# Nanobody variants against the toxin RelE

RelE is a bacterial toxin of the toxin–antitoxin type, from a family known for cleaving mRNA on the ribosome.

Target sequence: MTWTIKYTSTAKVQLRKLDRPVAARILDYMDQRVAILDDPRTLGKALSGNLGGLWRYRVGDCRVICEIQGTSVSILVVKIGNRREVYR

Starting nanobody: EVQLVESGGGVVQPGGSLRLSCAASGFTNPIEDMYWYRQAAGIERELIAAINEEGYPSYVDSVKGRFTISRDNSENTMYLQMNSLRAEDTGLYYCATTVEEDDGPFPDYWGQGTLVTVSS

Predicted complex (target, then binder):
């Protein structure tokens, strides 16, 4: 089972603001490690509080905040940023 | 010095089983996620299974139900139990790991590989 990775408009803007190699690493991580495994929750961690229900992956200094949509077998990336800013 | 050493590869008939091991040594930081990759001749390495530091596994479709990944954190060792082996499982099997946040599309540390040949 391969998961479909989707990006919100906000996440796409955030990706475009990153250096090209950093953005490429995030895209490759999502496509080559997360999407191809049967359980995307093996990697990353659950978030709590006001971000409860979301999932977070780490790629270098960046964090990738996602909604895992089991029914549609898709992962929606909602936010991307460095570890100090992304949780605001 | 950091090392990952795979063992347990060999020649086996179709339908057979093998158990691979990956011993990790020399790491100063805790090992987080661990992975098995394989490489058939003329093909790029492909991820086949992953296991996190808590022992929670996941698999790609081609091995799910036949392979079981596990780890022993007290010995820094990871295992791959391979059952119902097929000719297409032939290849060089690599273990790989991360110790900190990932900086690229692939794990940071890799072993040399152990060869698995499935043939009559």

Numbering runs sequentially along each chain and follows no antibody scheme. The site on RelE takes in the helical residues R25, Q32, R33 and I36, then a loop that mixes hydrophobic L37 and L43 with acidic D38 and D39, polar T42 and basic K45. Alongside lie the strand residues R58, V59 and R63 and the loop residues M1, G60, D61 and R83.

All structures and binding effects here are computational predictions, with no experimental measurement behind them. Each trial modifies the incumbent, the best design so far, and is compared with it.

## Trial 1: Y59→L

Y59→L, in the binder's CDR2, ranks worse than the start. Either residue hydrogen bonds to target D38 through its backbone, but with leucine the neighbouring binder S58 loses its contact with target D39 and its hydrogen bond to T42. CDR3 gains salt bridges to target R58 and R83 while losing a bond to R25. The tyrosine may help hold CDR2 in position.

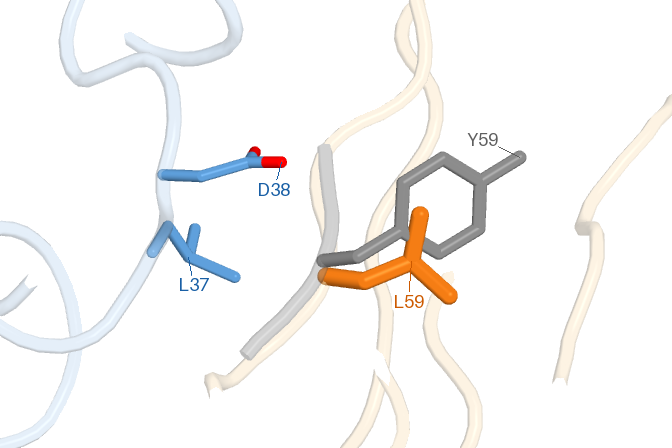
Y59→L near target L37 and D38, with the old side chain gray, the new one orange and target residues blue. In every panel, a dashed line is a polar contact in that particular model; the text counts only contacts that most of the models share.

## Trial 2: A50→N + G104→D

With A50→N in CDR2 and G104→D in CDR3, the nanobody is predicted to bind far more weakly. In the incumbent, A50 rests against target L37, and the G104 backbone hydrogen bonds to target R33. The variant cannot be placed reliably. A polar amide may suit the leucine poorly, or CDR3 may need glycine's flexibility, but the two effects are not separated.

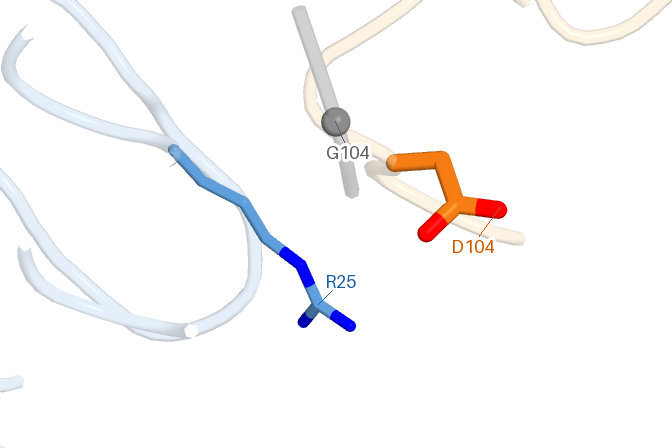
G104→D near target R25, with the variant overlaid on the earlier pose.

## Trial 3: E101→G

E101→G in CDR3 leaves the ranking about the same and is not kept. The glutamate lies against target R58 and forms a salt bridge with R63, but also sits near the target's acidic D61. Glycine makes no lasting contact, so lost attraction and relieved repulsion may roughly cancel.

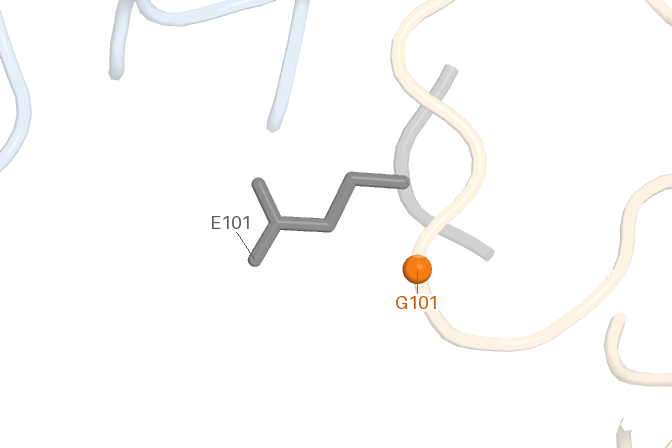
E101→G, with the old binder overlaid on the new pose and no target residue close enough to draw.

## Trial 4: S58→R

The CDR2 change S58→R ranks far worse. Serine nestles among target L37, D39 and T42 and hydrogen bonds to the threonine. Arginine might seem a good partner for the nearby aspartates, yet no dependable pose emerges. It probably needs more room than this spot offers.

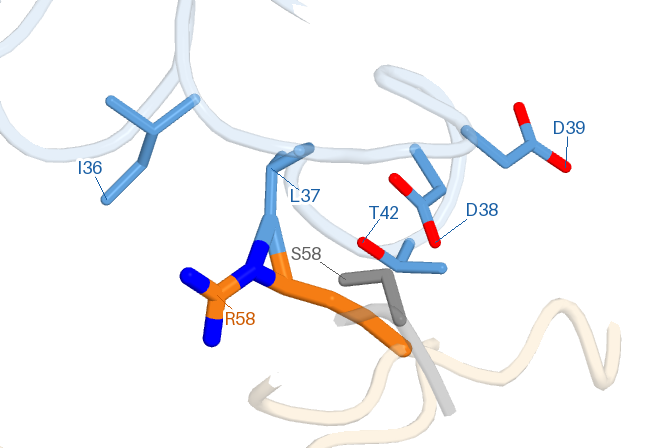
S58→R beside target I36, L37, D38, D39 and T42.

## Trial 5: S58→E + E101→Q

By the model, S58→E + E101→Q is far less likely to bind, and its placement is uncertain. Binder position 101 gives up the charge that paired with target R63, while position 58 brings a longer, acidic side chain toward target D39. Since glycine is tolerated at 101, suspicion falls mainly on S58→E.

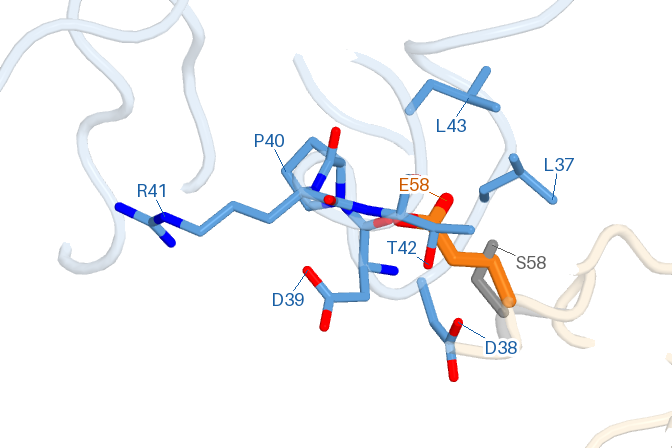
S58→E overlaid on the earlier pose, beside the target loop from L37 to L43.

## Trial 6: E32→R

E32→R in CDR1 ranks about level with the incumbent, which stays. A salt bridge to target R58 gives way to a positive charge near target K45 and R58, while the backbone of binder E100 gains a hydrogen bond to that same arginine. That bond may compensate, or the original salt bridge may simply contribute little.

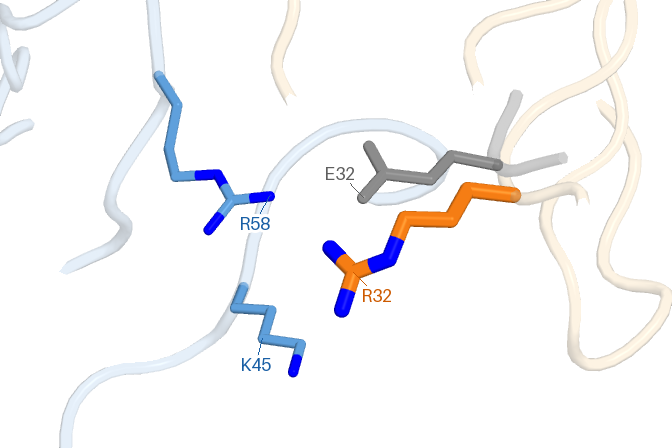
E32→R near target K45 and R58.

## Trial 7: N52→D

Predicted binding is far weaker with N52→D in CDR2. Asparagine sits against target T42 and hydrogen bonds to its backbone. Aspartate is almost the same size, but adds a charge and cannot donate a hydrogen bond. Either difference could explain the loss, though the variant has no trustworthy pose to check.

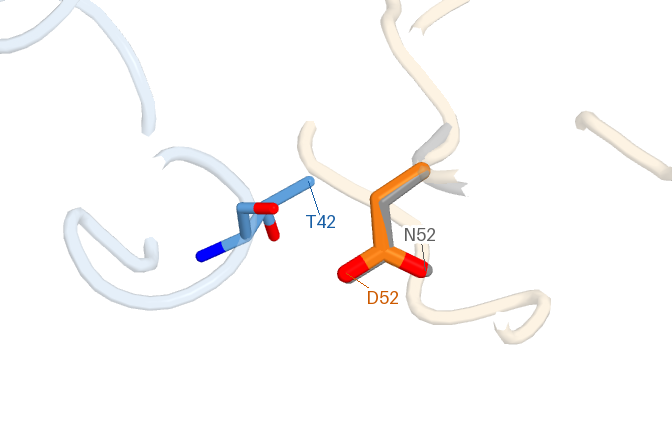
N52→D beside target T42, overlaid on the earlier pose.

## Trial 8: Y59→N

Y59→N ranks far worse. The tyrosine's bonds to target D38 use backbone atoms that asparagine also has, yet the model no longer settles on a complex. The direct contacts do not explain this. Taken with the leucine result, it suggests that the aromatic ring supports the local shape of the binder.

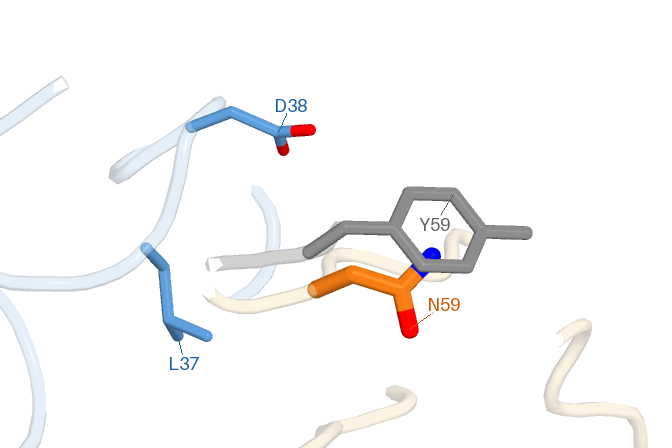
Y59→N near target L37 and D38.

## Trial 9: Y35→E

Y35→E in CDR1 makes binding far less likely, by the model. Tyrosine lies against target R33 and L43 and hydrogen bonds to the arginine. Glutamate could in principle pair with that arginine, but no convincing pose results. A complementary charge apparently cannot replace the ring's packing and reach.

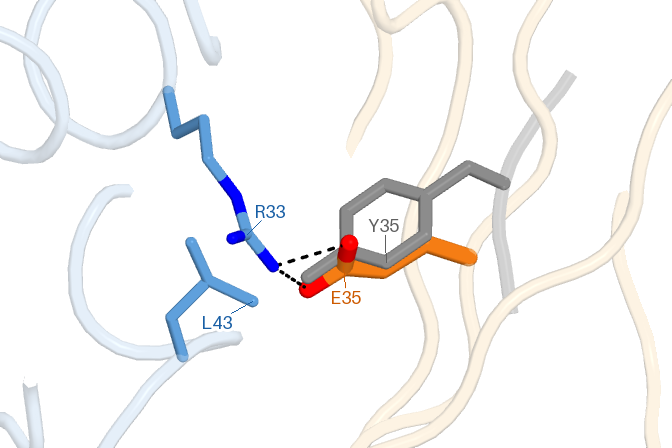
Y35→E beside target R33 and L43.

## Trial 10: S58→D

The S58→D variant is predicted to bind far more weakly. Its geometry is unresolved, but in the incumbent's pose a carboxylate would replace the hydroxyl between target L37, D39 and T42. Crowding is a plausible cause, with charge repulsion adding to it.

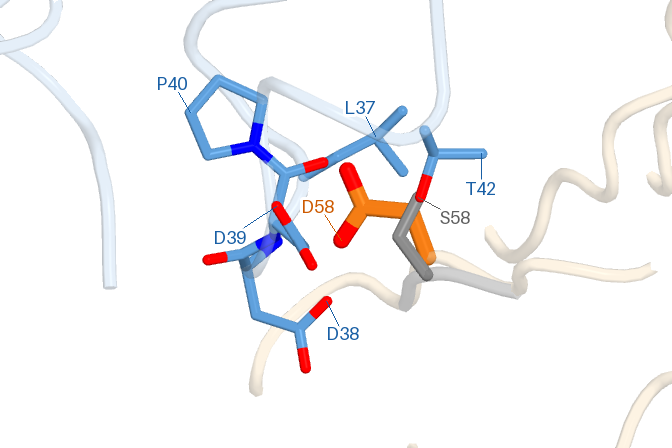
S58→D overlaid on the earlier pose, with target L37, D38, D39, P40 and T42.

## Trial 11: S58→M

S58→M ranks far worse. Methionine is uncharged and might suit target L37, but it lacks the hydroxyl that bonds to target T42, and the variant finds no clear binding mode. With basic, acidic and hydrophobic replacements all losing, serine's small size and hydrogen bonding look like the important features.

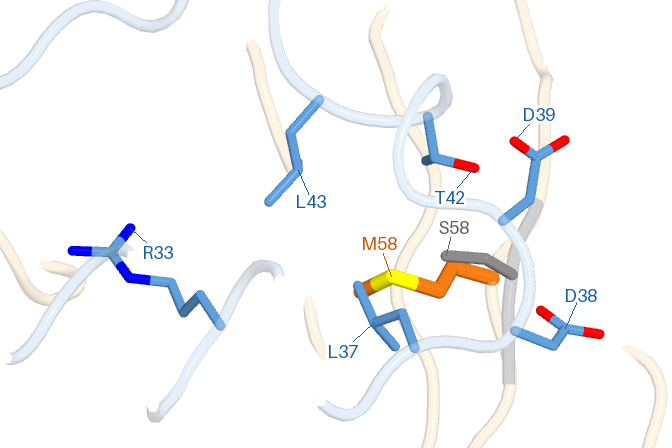
S58→M overlaid on the earlier pose, among target R33, L37, D38, D39, T42 and L43.

## Trial 12: Y56→K

With Y56→K in CDR2, the nanobody is predicted to bind far more tightly and becomes the incumbent. Tyrosine lies against target D39 and T42 and hydrogen bonds to the aspartate, whereas lysine forms a salt bridge with it. A flexible, positive side chain seems to suit this acidic stretch better. The gain comes despite the loss of CDR3 backbone bonds to target R25 and R33.

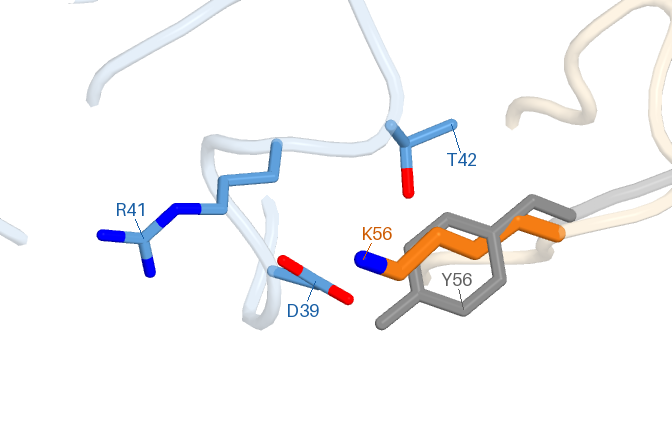
Y56→K beside target D39, R41 and T42.

## Trial 13: P105→V

P105→V in CDR3 ranks better and is carried forward with Y56→K. In the incumbent, proline leans on target R25, while valine has no persistent partner in this variant. The contacts therefore do not explain the gain. Releasing proline's backbone constraint may let the loop sit more comfortably.

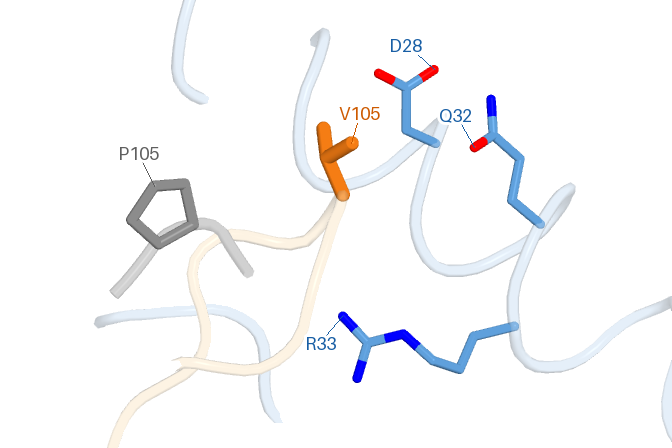
P105→V near target D28, Q32 and R33, with the old binder overlaid on the new pose.

## Trial 14: E32→V + P107→R

Together, E32→V in CDR1 and P107→R in CDR3 are predicted to tighten binding, and both join the incumbent. Binder position 32 trades its salt bridge with target R58 for a glancing contact. Position 107, which had no consistent partner, now just brushes target R25. Such faint contacts do not account for the improvement, and neither change can be credited alone.

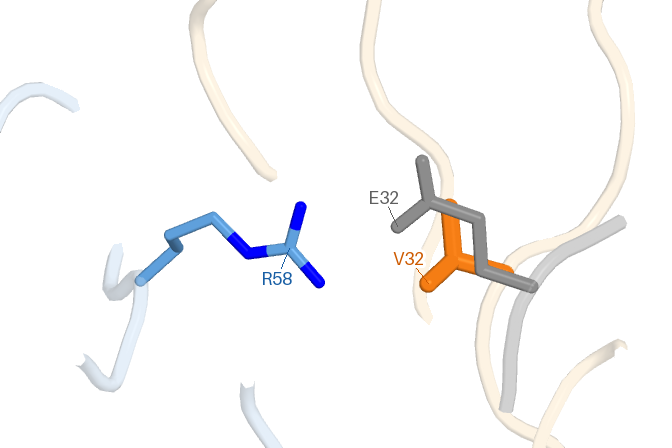
E32→V near target R58.

## Trial 15: V105→Y

V105→Y makes no appreciable difference to the ranking, so valine stays. In the current incumbent, binder V105 rests against target G60. Tyrosine keeps that contact, reaches target D61 and hydrogen bonds to R25. The added contacts may only repay the cost of burying and ordering a larger side chain.

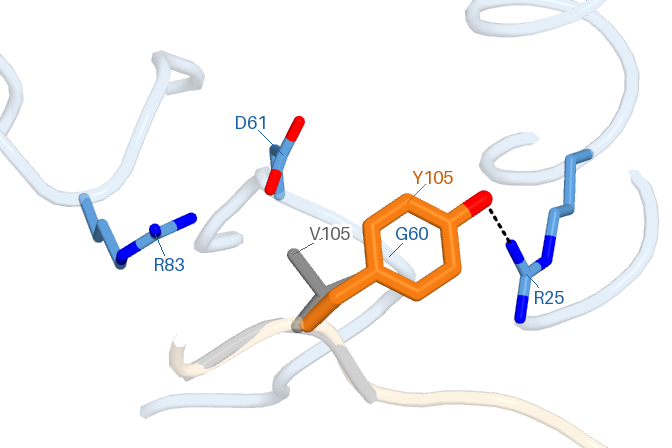
V105→Y among target R25, G60, D61 and R83.

## Trial 16: S58→F + D103→T

The pair S58→F + D103→T ranks far worse. In this incumbent, binder S58 fits against target L37 and T42 and hydrogen bonds to D38 and to the backbone of D38 and D39. Phenylalanine loses those bonds and lies against target I36, L37 and D38. The pose shifts, with binder L47 losing target R33 and L37, and binder A50 also losing L37. In CDR3, position 103 keeps its backbone bond to target R83, so the bulky ring is the likelier cause.

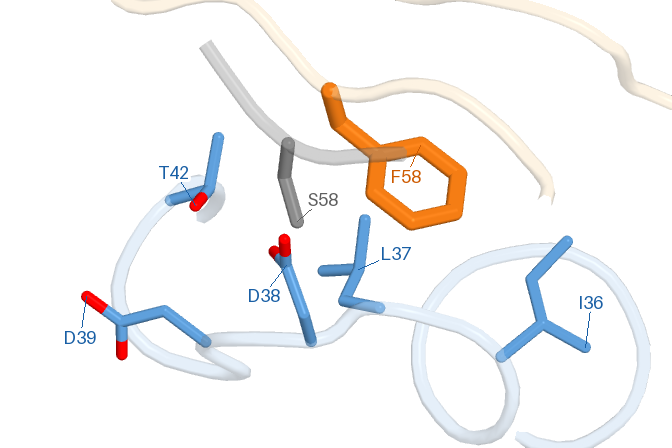
S58→F beside target I36, L37, D38, D39 and T42.

## Trial 17: V32→W + S58→N

Far weaker binding is predicted for V32→W + S58→N. Locally, both look reasonable: tryptophan lies against target K45 and R58, and asparagine hydrogen bonds to target T42 and the backbone of D38 and D39. However, binder P57 and Y59 lose their backbone bonds to target T42 and D38 respectively, and binder D61 comes near the like-charged target D38. Asparagine may be prying its neighbours away, although a cost from tryptophan cannot be excluded.

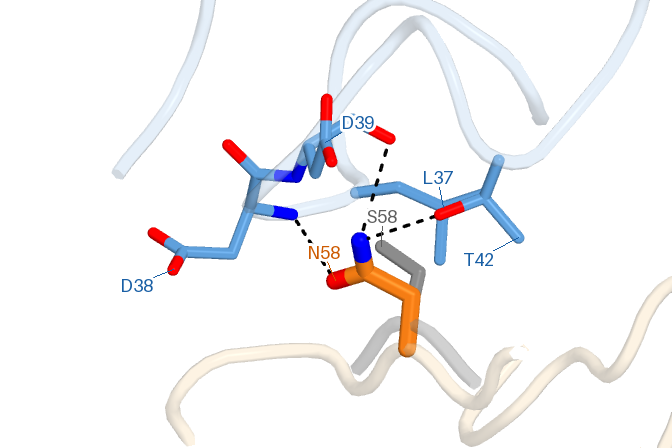
S58→N beside target L37, D38, D39 and T42.

## Trial 18: E54→D + S58→R

The model finds E54→D + S58→R, both in CDR2, far less likely to bind, and cannot position it with confidence. Shortening binder E54 could strain its salt bridge to target K45. But S58→R alone was very costly earlier, so losing serine's fit against the target loop may be explanation enough.

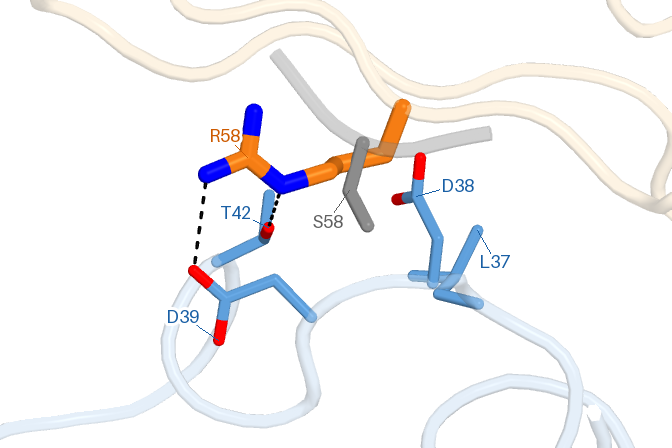
S58→R near target L37, D38, D39 and T42.

## Trial 19: A50→F + S58→H

A50→F + S58→H ranks far worse. Both small CDR2 residues touch target L37 in the incumbent, and both become rings. Overcrowding around that leucine is a reasonable inference, though the complex is too uncertain to show it and the changes are not separated.

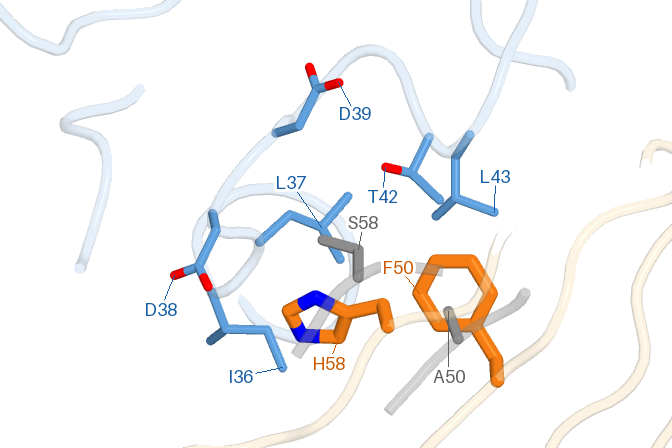
A50→F + S58→H among target I36, L37, D38, D39, T42 and L43.

## The resulting design

The best design of the series carries E32→V + Y56→K + P105→V + P107→R. It ranks far better than the start, and its interface is predicted with confidence.

Final sequence: EVQLVESGGGVVQPGGSLRLSCAASGFTNPIVDMYWYRQAAGIERELIAAINEEGKPSYVDSVKGRFTISRDNSENTMYLQMNSLRAEDTGLYYCATTVEEDDGVFRDYWGQGTLVTVSS

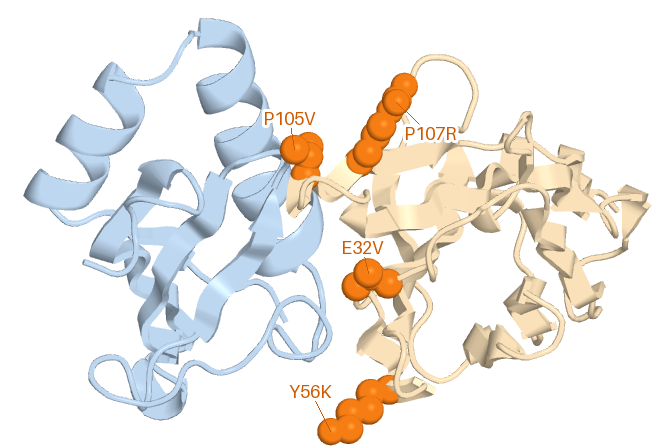
The whole final complex, with RelE pale blue, the nanobody pale orange and side chains that differ from the start as orange spheres.

## What RelE wants from a binder

The predictions favor a close fit between CDR2 and the target loop from L37 to T42. On the binder, that means serine at 58, a neutral amide at 52 and tyrosine at 59, with the backbones of 57 and 59 placed to hydrogen bond. Lysine at 56, near target D39, gives the only large gain, although its salt bridge is not among the final design's steady contacts.

Around that loop, binder Y35 supplies a ring against target R33 and L43, and binder L47, A50 and V60 cover target I36 and L37. In the final model, binder Y37, T98 and D108 also engage target R33, binder E53 and E54 pair with target K45, and binder K64 pairs with target D38. Of these, only Y35 is tested alone.

Binder positions 32, 101 and 105 are more forgiving. The predictions favor valine over proline at 105, with tyrosine about as good as valine, and they favor V32 with R107 as a pair. They argue against enlarging binder S58, placing an acid at 35 or 52, or swapping the ring at 59 for leucine or asparagine. Above all, they disfavor trading CDR2's snug, hydrogen-bonded fit for extra contacts elsewhere.